Interviewer: The target is the GrpE protein from Spirosomataceae: MKQLIEIANQLHVLEKKIAKAPDTAQCIRHIQRIKKSLEEMEFTYYSPQGEKYTDSRTDVEANLMGECSDNMRITEVIKPIVMQNNKIVQVGVVIVEAIV

The starting minibinder is: SLIRRMFNELSPAGRRLFIKYSAIYRREDREIREEFKGKSGEADKKALRQALDPLYGRVVREALDEADDIDLDEKVFFVKLFGVFVEAVRRAN

Backbone model:
Amino acid sequence: MKQLIEIANQLHVLEKKIAKAPDTAQCIRHIQRIKKSLEEMEFTYYSPQGEKYTDSRTDVEANLMGECSDNMRITEVIKPIVMQNNKIVQVGVVIVEAIV
Amino acid sequence: SLIRRMFNELSPAGRRLFIKYSAIYRREDREIREEFKGKSGEADKKALRQALDPLYGRVVREALDEADDIDLDEKVFFVKLFGVFVEAVRRAN
């Protein structure tokens, strides 16, 4: 198991928890500094929450209920998209829902 | 059954979570369907699907928010299991 991928997974979880908690703006800034340092090492993680989902995108594995529609959105990101040296090393694992 | 086999692969924490949230899903699914009792037109069927579709995502999200004791790989497995469970509930109705 790649330890850098696990670091990205834990940073993703931490960001989600902080977004739900009050008075956490300073914590987010430190996470952003860590994220930037990782980016300078050509290691990135990305949460596509809120983005449109289509079967043509290859950066995520979608979990959905029922038929796909023309307006599918990523409503939950379980695992982030992780890239190393501009290559995907973890596909995101997401929930998609039809939202009008 | 597939649901039984997948359930047995969960950790004890994952099993408790599944028992809790599958019961919540069954209750809320039943409550929504009761609102459409006696209604069988195509517009009514569409409205039922529209009412039920958000239920899956909401219940799963609530379960994952409570799931601090299970790792992300188990969370992925849990979501897949819950999808199989929801499909089984919908086919039975």
């Amino acid at each position: 198991m790649k330890q850098l991928i696990e670091i990205a997974n834990q940073l993703h979880v931490l960001e989600k928890k902080i977004a739900k908690a009050p008075d956490t703006a300073q914590c987010i800034r430190h996470i952003q500094r860590i994220k930037k340092s990782l980016e300078e090492m050509e290691f990135t993680y990305y949460s596509p929450q809120g983005e449109k989902y289509t079967d043509s995108r290859t950066d995520v594995e979608a979990n959905l209920m029922g038929e796909c529609s023309d307006n599918m959105r990523i409503t939950e990101v379980i695992k982030p998209i992780v890239m190393q040296n501009n290559k995907i090393v973890q596909v995101g694992v997401v929930i998609v829902e039809a939202i009008v | 059954s597939l649901i039984r086999r997948m359930f047995n692969e969960l950790s004890p924490a994952g099993r408790r979570l599944f028992i809790k949230y599958s019961a919540i899903y069954r209750r809320e699914d039943r409550e929504i369907r009761e609102e459409f009792k006696g209604k069988s037109g195509e517009a009514d069927k569409k409205a039922l699907r529209q009412a039920l579709d958000p239920l899956y995502g909401r219940v799963v999200r609530e379960a994952l928010d409570e799931a601090d004791d299970i790792d992300l790989d188990e969370k992925v497995f849990f979501v897949k299991l819950f999808g199989v469970f929801v499909e089984a509930v919908r086919r039975a109705n």

Designer: All structures and binding outcomes here are computed predictions, not measurements.

Interviewer: Does the binder stick better with aspartate in place of its Leu72 and isoleucine in place of its Val76?

Designer: No, predicted binding is far worse. On binder helix 4, Leu72 rests against target Asn9, Val13 and Lys79, and Val76 against target Ile78, Lys79 and Val93. The variant has no reliable placement, so its contacts are unknown. Burying a charge is probably costly, and the starting sequence remains the working design.

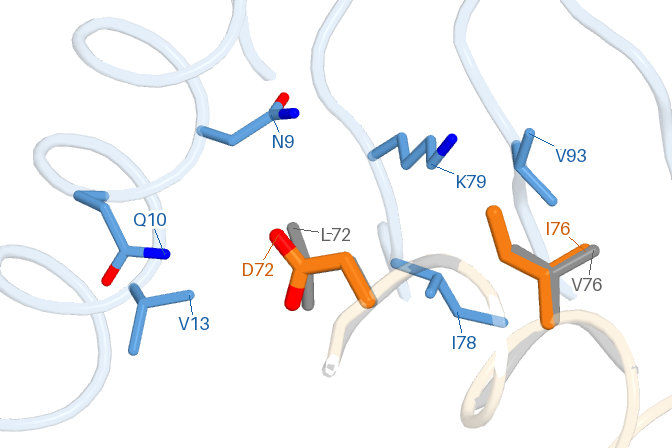
Aspartate in place of Leu72 and isoleucine in place of Val76, overlaid on the earlier pose, with old side chains gray, new ones orange and target residues, including Val13, Ile78 and Val93, blue. In every panel, a dashed line is a polar contact in that particular model; the description keeps to bonds found in a majority of the models.

Interviewer: Before I order threonine in place of Asp65 and tyrosine in place of Asp68, do they hurt binding?

Designer: Yes, predicted binding suffers. Binder Asp65, on helix 3, forms a salt bridge with target Lys20, and Asp68, in the following loop, with target Lys17. The new arrangement is uncertain, but neutral side chains cannot preserve those charge pairs.

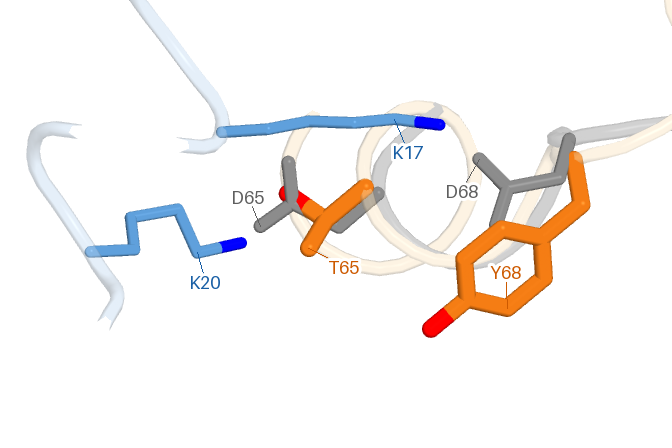
Threonine in place of Asp65 and tyrosine in place of Asp68, near target Lys17 and Lys20.

Interviewer: True or false: glutamate in place of Asp73 and lysine in place of Val76 boost affinity.

Designer: False; computed affinity drops sharply, leaving no dependable pose. Glutamate keeps the charge that pairs Asp73, on binder helix 4, with target Lys79, but reaches farther. The new lysine may suit neither the hydrophobic patch nor that positive neighbour.

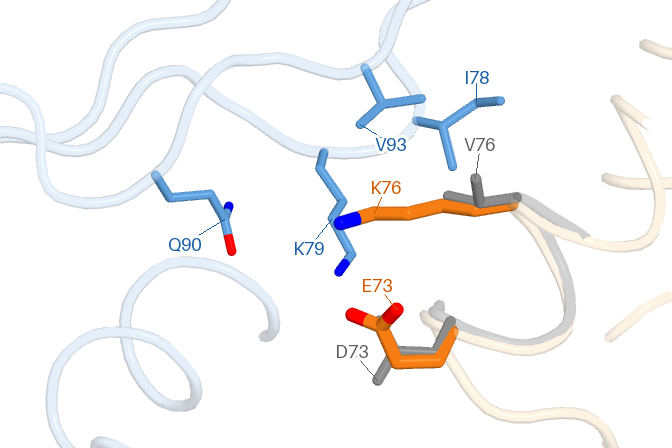
Glutamate in place of Asp73 and lysine in place of Val76, overlaid on the earlier pose beside target Ile78, Lys79 and Val93.

Interviewer: Is the target held more firmly with tyrosine in place of Leu72 and tryptophan in place of Asp73?

Designer: No, much less firmly in the prediction. Two bulky rings replace a leucine and a salt-bridging acid. They may crowd target Lys79, though the pose is too uncertain to tell.

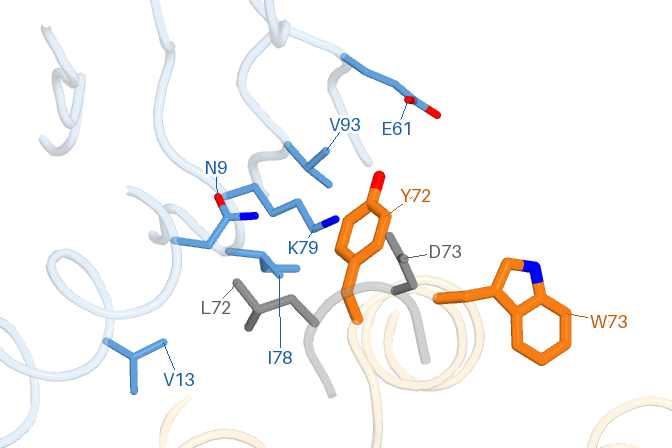
Tyrosine in place of Leu72 and tryptophan in place of Asp73, near target Asn9, Val13 and Lys79.

Interviewer: Does tyrosine in place of Leu72 with glutamate in place of Asp73 bring stronger binding?

Designer: No, modelled binding weakens greatly, with no trustworthy placement. Keeping an acid available for target Lys79 is therefore not enough. Either the ring or the longer acid could fit poorly.

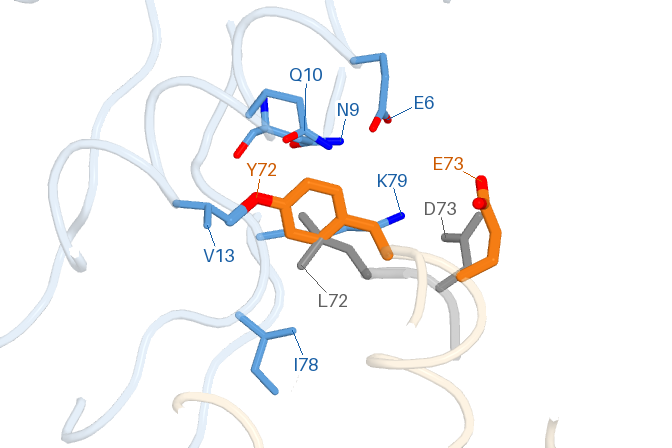
Tyrosine in place of Leu72 and glutamate in place of Asp73, near target Asn9, Val13 and Lys79.

Interviewer: Do phenylalanine in place of Leu64 and aspartate in place of Leu72 make the binder stick better?

Designer: No, predicted binding is much worse. Leu64, on binder helix 3, lies against target Ile78. This step enlarges one nonpolar contact and charges another, plausibly disturbing both, but the new contacts are unresolved.

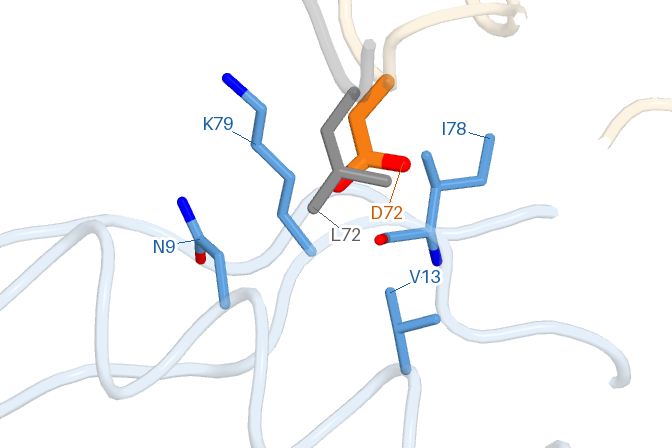
Aspartate in place of Leu72, near target Asn9, Val13 and Lys79.

Interviewer: Would isoleucine in place of Asp65 and tyrosine in place of Lys75 hurt binding?

Designer: Yes, binding is expected to suffer. Lys75, on binder helix 4, only grazes target Ile78, and where tyrosine would settle is unclear. Isoleucine cannot form the salt bridge to target Lys20, which may contribute.

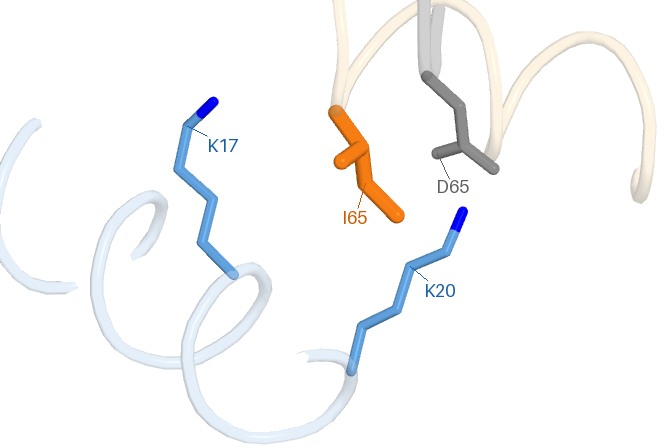
Isoleucine in place of Asp65, near target Lys17 and Lys20.

Interviewer: True or false: glutamate in place of Leu72 and methionine in place of Asp73 raise affinity.

Designer: False; predicted affinity falls steeply, without a clear pose. The nonpolar and acidic positions effectively trade places. That suggests order matters, with the nonpolar group facing target Val13 and the acid meeting target Lys79.

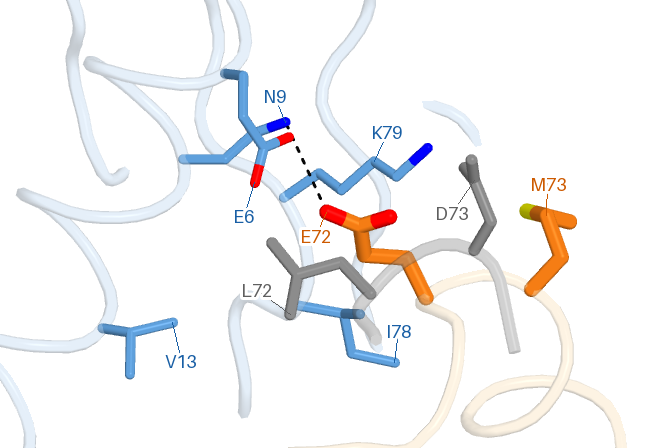
Glutamate in place of Leu72 and methionine in place of Asp73, near target Val13 and Lys79.

Interviewer: Does tryptophan in place of both Asp65 and Asp73 hold the target more firmly?

Designer: No, the modelled hold is far weaker. The acids that pair with target Lys20 and Lys79 disappear together, and no credible pose shows the large rings making up for them.

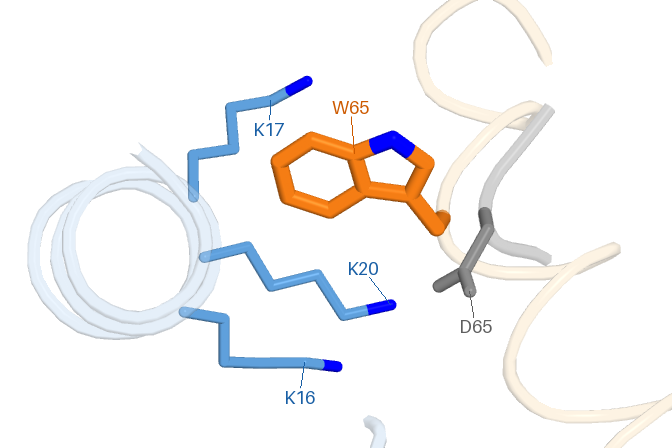
Tryptophan in place of Asp65, near target Lys16, Lys17 and Lys20.

Interviewer: Is binding stronger with methionine in place of Val76 and threonine in place of Lys80?

Designer: No, computed binding weakens greatly. Lys80, on binder helix 4, forms a salt bridge with target Glu61 that threonine cannot replace. Methionine may also be too long for the valine's space, though its placement is uncertain.

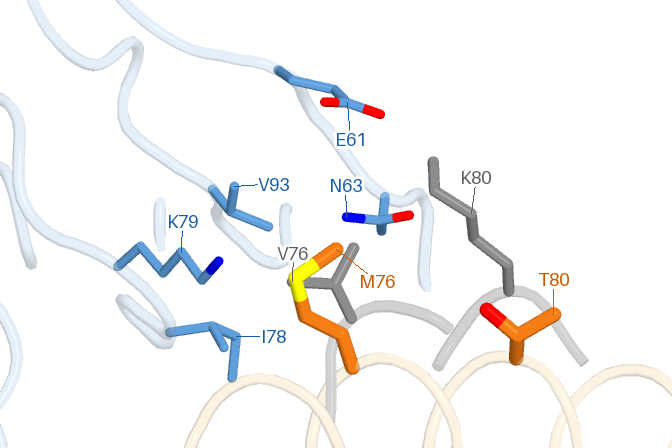
Methionine in place of Val76 and threonine in place of Lys80, near target Glu61, Ile78 and Val93.

Interviewer: Does phenylalanine in place of both Lys75 and Arg90 help the binder stick?

Designer: No, it makes predicted binding worse. These helix 4 residues merely brush target Ile78 and Met65, respectively. With no reliable new pose, such slight contacts do not explain the loss.

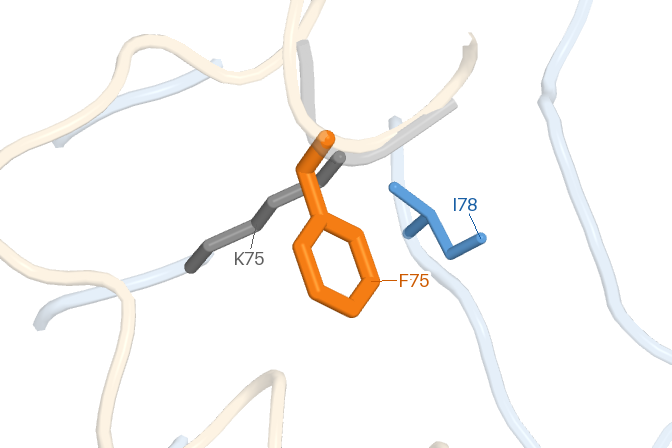
Phenylalanine in place of Lys75, near target Ile78.

Interviewer: Before I order serine in place of Asp68 and isoleucine in place of Lys80, do they harm binding?

Designer: Yes, predicted binding suffers badly, and the binder's position becomes uncertain. Neither replacement is charged, so losing the salt bridges to target Lys17 and Glu61 is a likely cause.

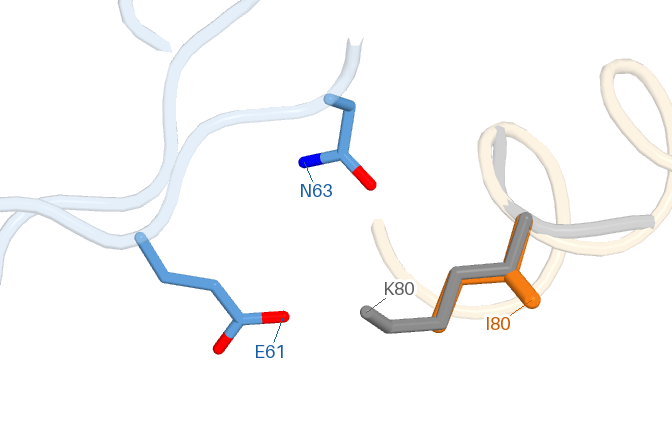
Isoleucine in place of Lys80, overlaid on the earlier pose beside target Glu61 and Asn63.

Interviewer: True or false: valine in place of Asp68 and isoleucine in place of Glu87 boost affinity.

Designer: False; computed affinity goes down. Glu87, on binder helix 4, hardly reaches target Met65, while Asp68 pairs with target Lys17. Losing that pair may matter more, but the new contacts cannot be read.

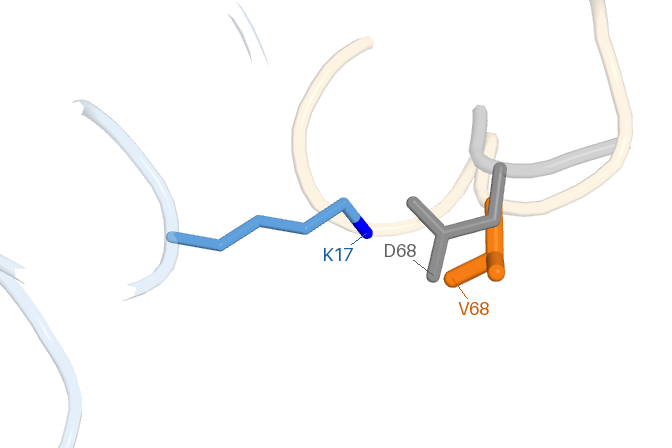
Valine in place of Asp68, near target Lys17.

Interviewer: Is the target bound more firmly with glutamate in place of Lys75 and asparagine in place of Lys80?

Designer: No, less firmly, the prediction says, with no settled pose. Asparagine gives up the charge pairing with target Glu61, and an acid may be a poor neighbour for target Ile78.

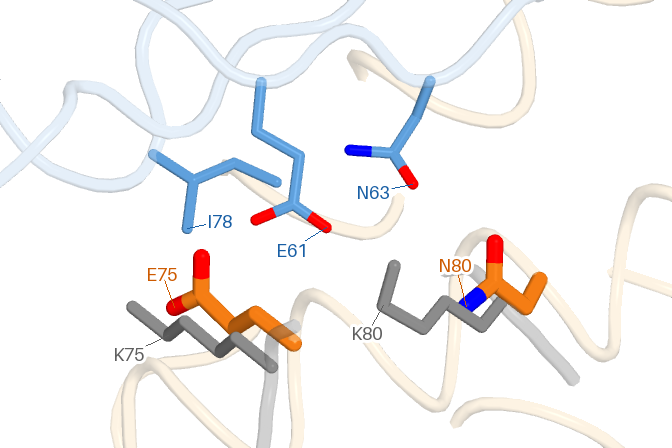
Glutamate in place of Lys75 and asparagine in place of Lys80, near target Glu61, Asn63 and Ile78.

Interviewer: Do aspartate in place of Pro12 and methionine in place of Ile70 bring stronger binding?

Designer: Yes, stronger binding is predicted, and both changes enter the working design. Neither binder position 12, on helix 2, nor 70, in a loop, steadily touches the target before or after. Binder Lys80 does gain a hydrogen bond to target Asn63. The effect is presumably indirect, and neither change can be credited alone.

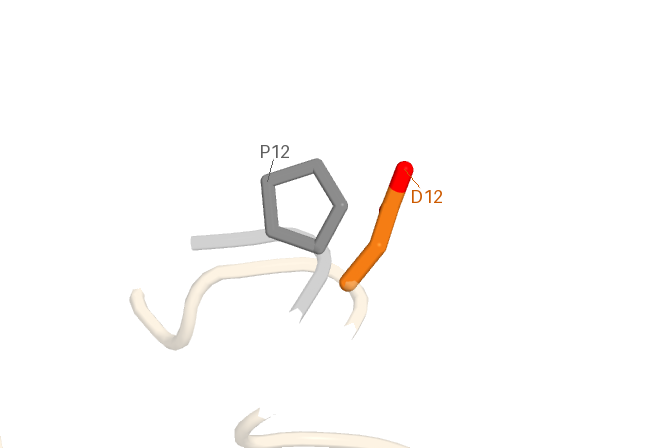
Aspartate in place of Pro12, with no target residue close enough to draw.

Interviewer: Do leucine in place of Arg26 and alanine in place of Leu55 make this working design stick better?

Designer: Yes, predicted binding improves greatly, so both are kept. These positions, on binder helices 2 and 3, make no steady target contact in either form. Elsewhere, binder Arg49 now meets target Glu67, while binder Asp53 lies against target Gly66 and hydrogen bonds to the target's Glu67 backbone. Binder Val60, Val79 and Val86 lose contact with target Ile95, Ile78 and Met65, respectively. Together, the changes may reposition helix 3.

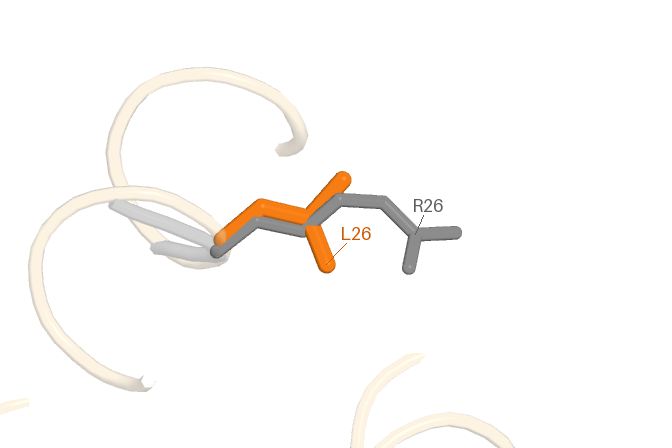
Leucine in place of Arg26, with no target residue close enough to draw.

Interviewer: Would threonine in place of Leu72 and tryptophan in place of Lys75 hurt binding?

Designer: Yes, predicted binding suffers heavily. Threonine keeps the leucine's contact with target Lys79 but loses Asn9 and Val13. Lys75 sits against target Ile78 in the working design, whereas tryptophan only skims it. Binder Leu64 shifts from target Ile78 to Glu76, binder Asp68 trades a salt bridge with target Lys20 for a backbone hydrogen bond to target Lys17, and binder Asp71 approaches the like-charged target Glu6. Poorer packing probably contributes, and neither change is kept.

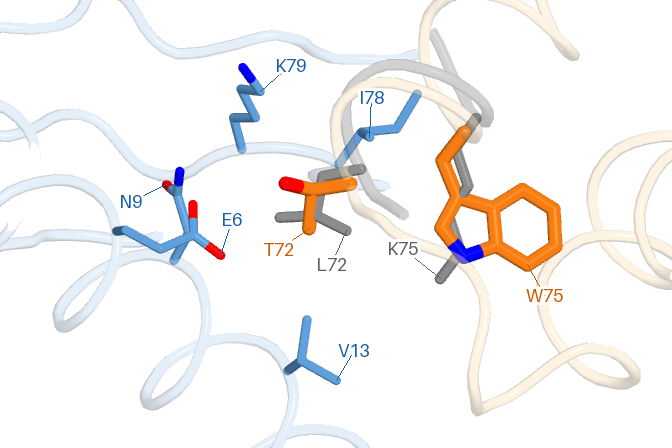
Threonine in place of Leu72 and tryptophan in place of Lys75, near target Val13, Ile78 and Lys79.

Interviewer: True or false: isoleucine in place of Tyr56 and lysine in place of Leu64 raise affinity.

Designer: False; modelled affinity drops sharply. On binder helix 3, isoleucine touches target Met65 as tyrosine does. Lysine leaves target Ile78 for a salt bridge with target Glu76, close to the positive target Lys16. Binder Val79 gains contacts with target Ile78 and Ile95, but binder Asp53 loses its hydrogen bond and binder Lys75 its packing. Repulsion and lost contacts seem to outweigh the gains.

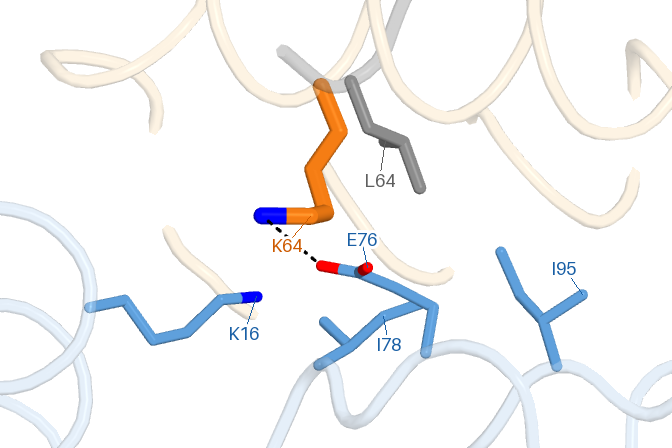
Lysine in place of Leu64, near target Lys16, Glu76 and Ile78.

Interviewer: Which design is best overall?

Designer: The working design with Asp12, Leu26, Ala55 and Met70, predicted to bind far better than the start: SLIRRMFNELSDAGRRLFIKYSAIYLREDREIREEFKGKSGEADKKALRQALDPAYGRVVREALDEADDMDLDEKVFFVKLFGVFVEAVRRAN

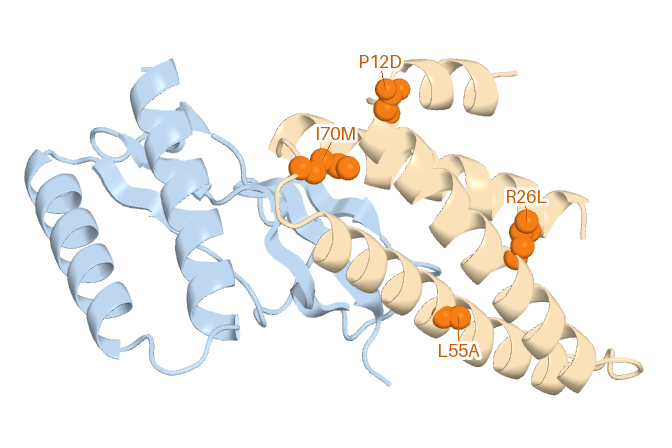
The whole final complex, with the target pale blue, the binder pale orange and side chains that differ from the start as orange spheres.

Interviewer: What does this target want from a binder?

Designer: The predictions favor medium-sized nonpolar side chains at the centre: binder Leu64 on target Ile78, Leu72 on target Asn9, Val13 and Lys79, and Val76 on target Val93. Around them, they favor complementary charges: binder Asp65, Asp68 and Asp69 facing the target's Lys17 and Lys20 patch, Asp73 for target Lys79, Lys80 for target Glu61, and Arg61 for target Glu97. Along the target's Met65 to Glu67 loop, binder Arg49, Tyr56 and Val60 supply packing and Asp53 a hydrogen bond.

Changes come in pairs, so individual preferences are inferences. Still, the predictions argue against charging or resizing the central nonpolar residues and against neutralizing the salt bridges. They favor keeping those side chains while varying positions away from the interface.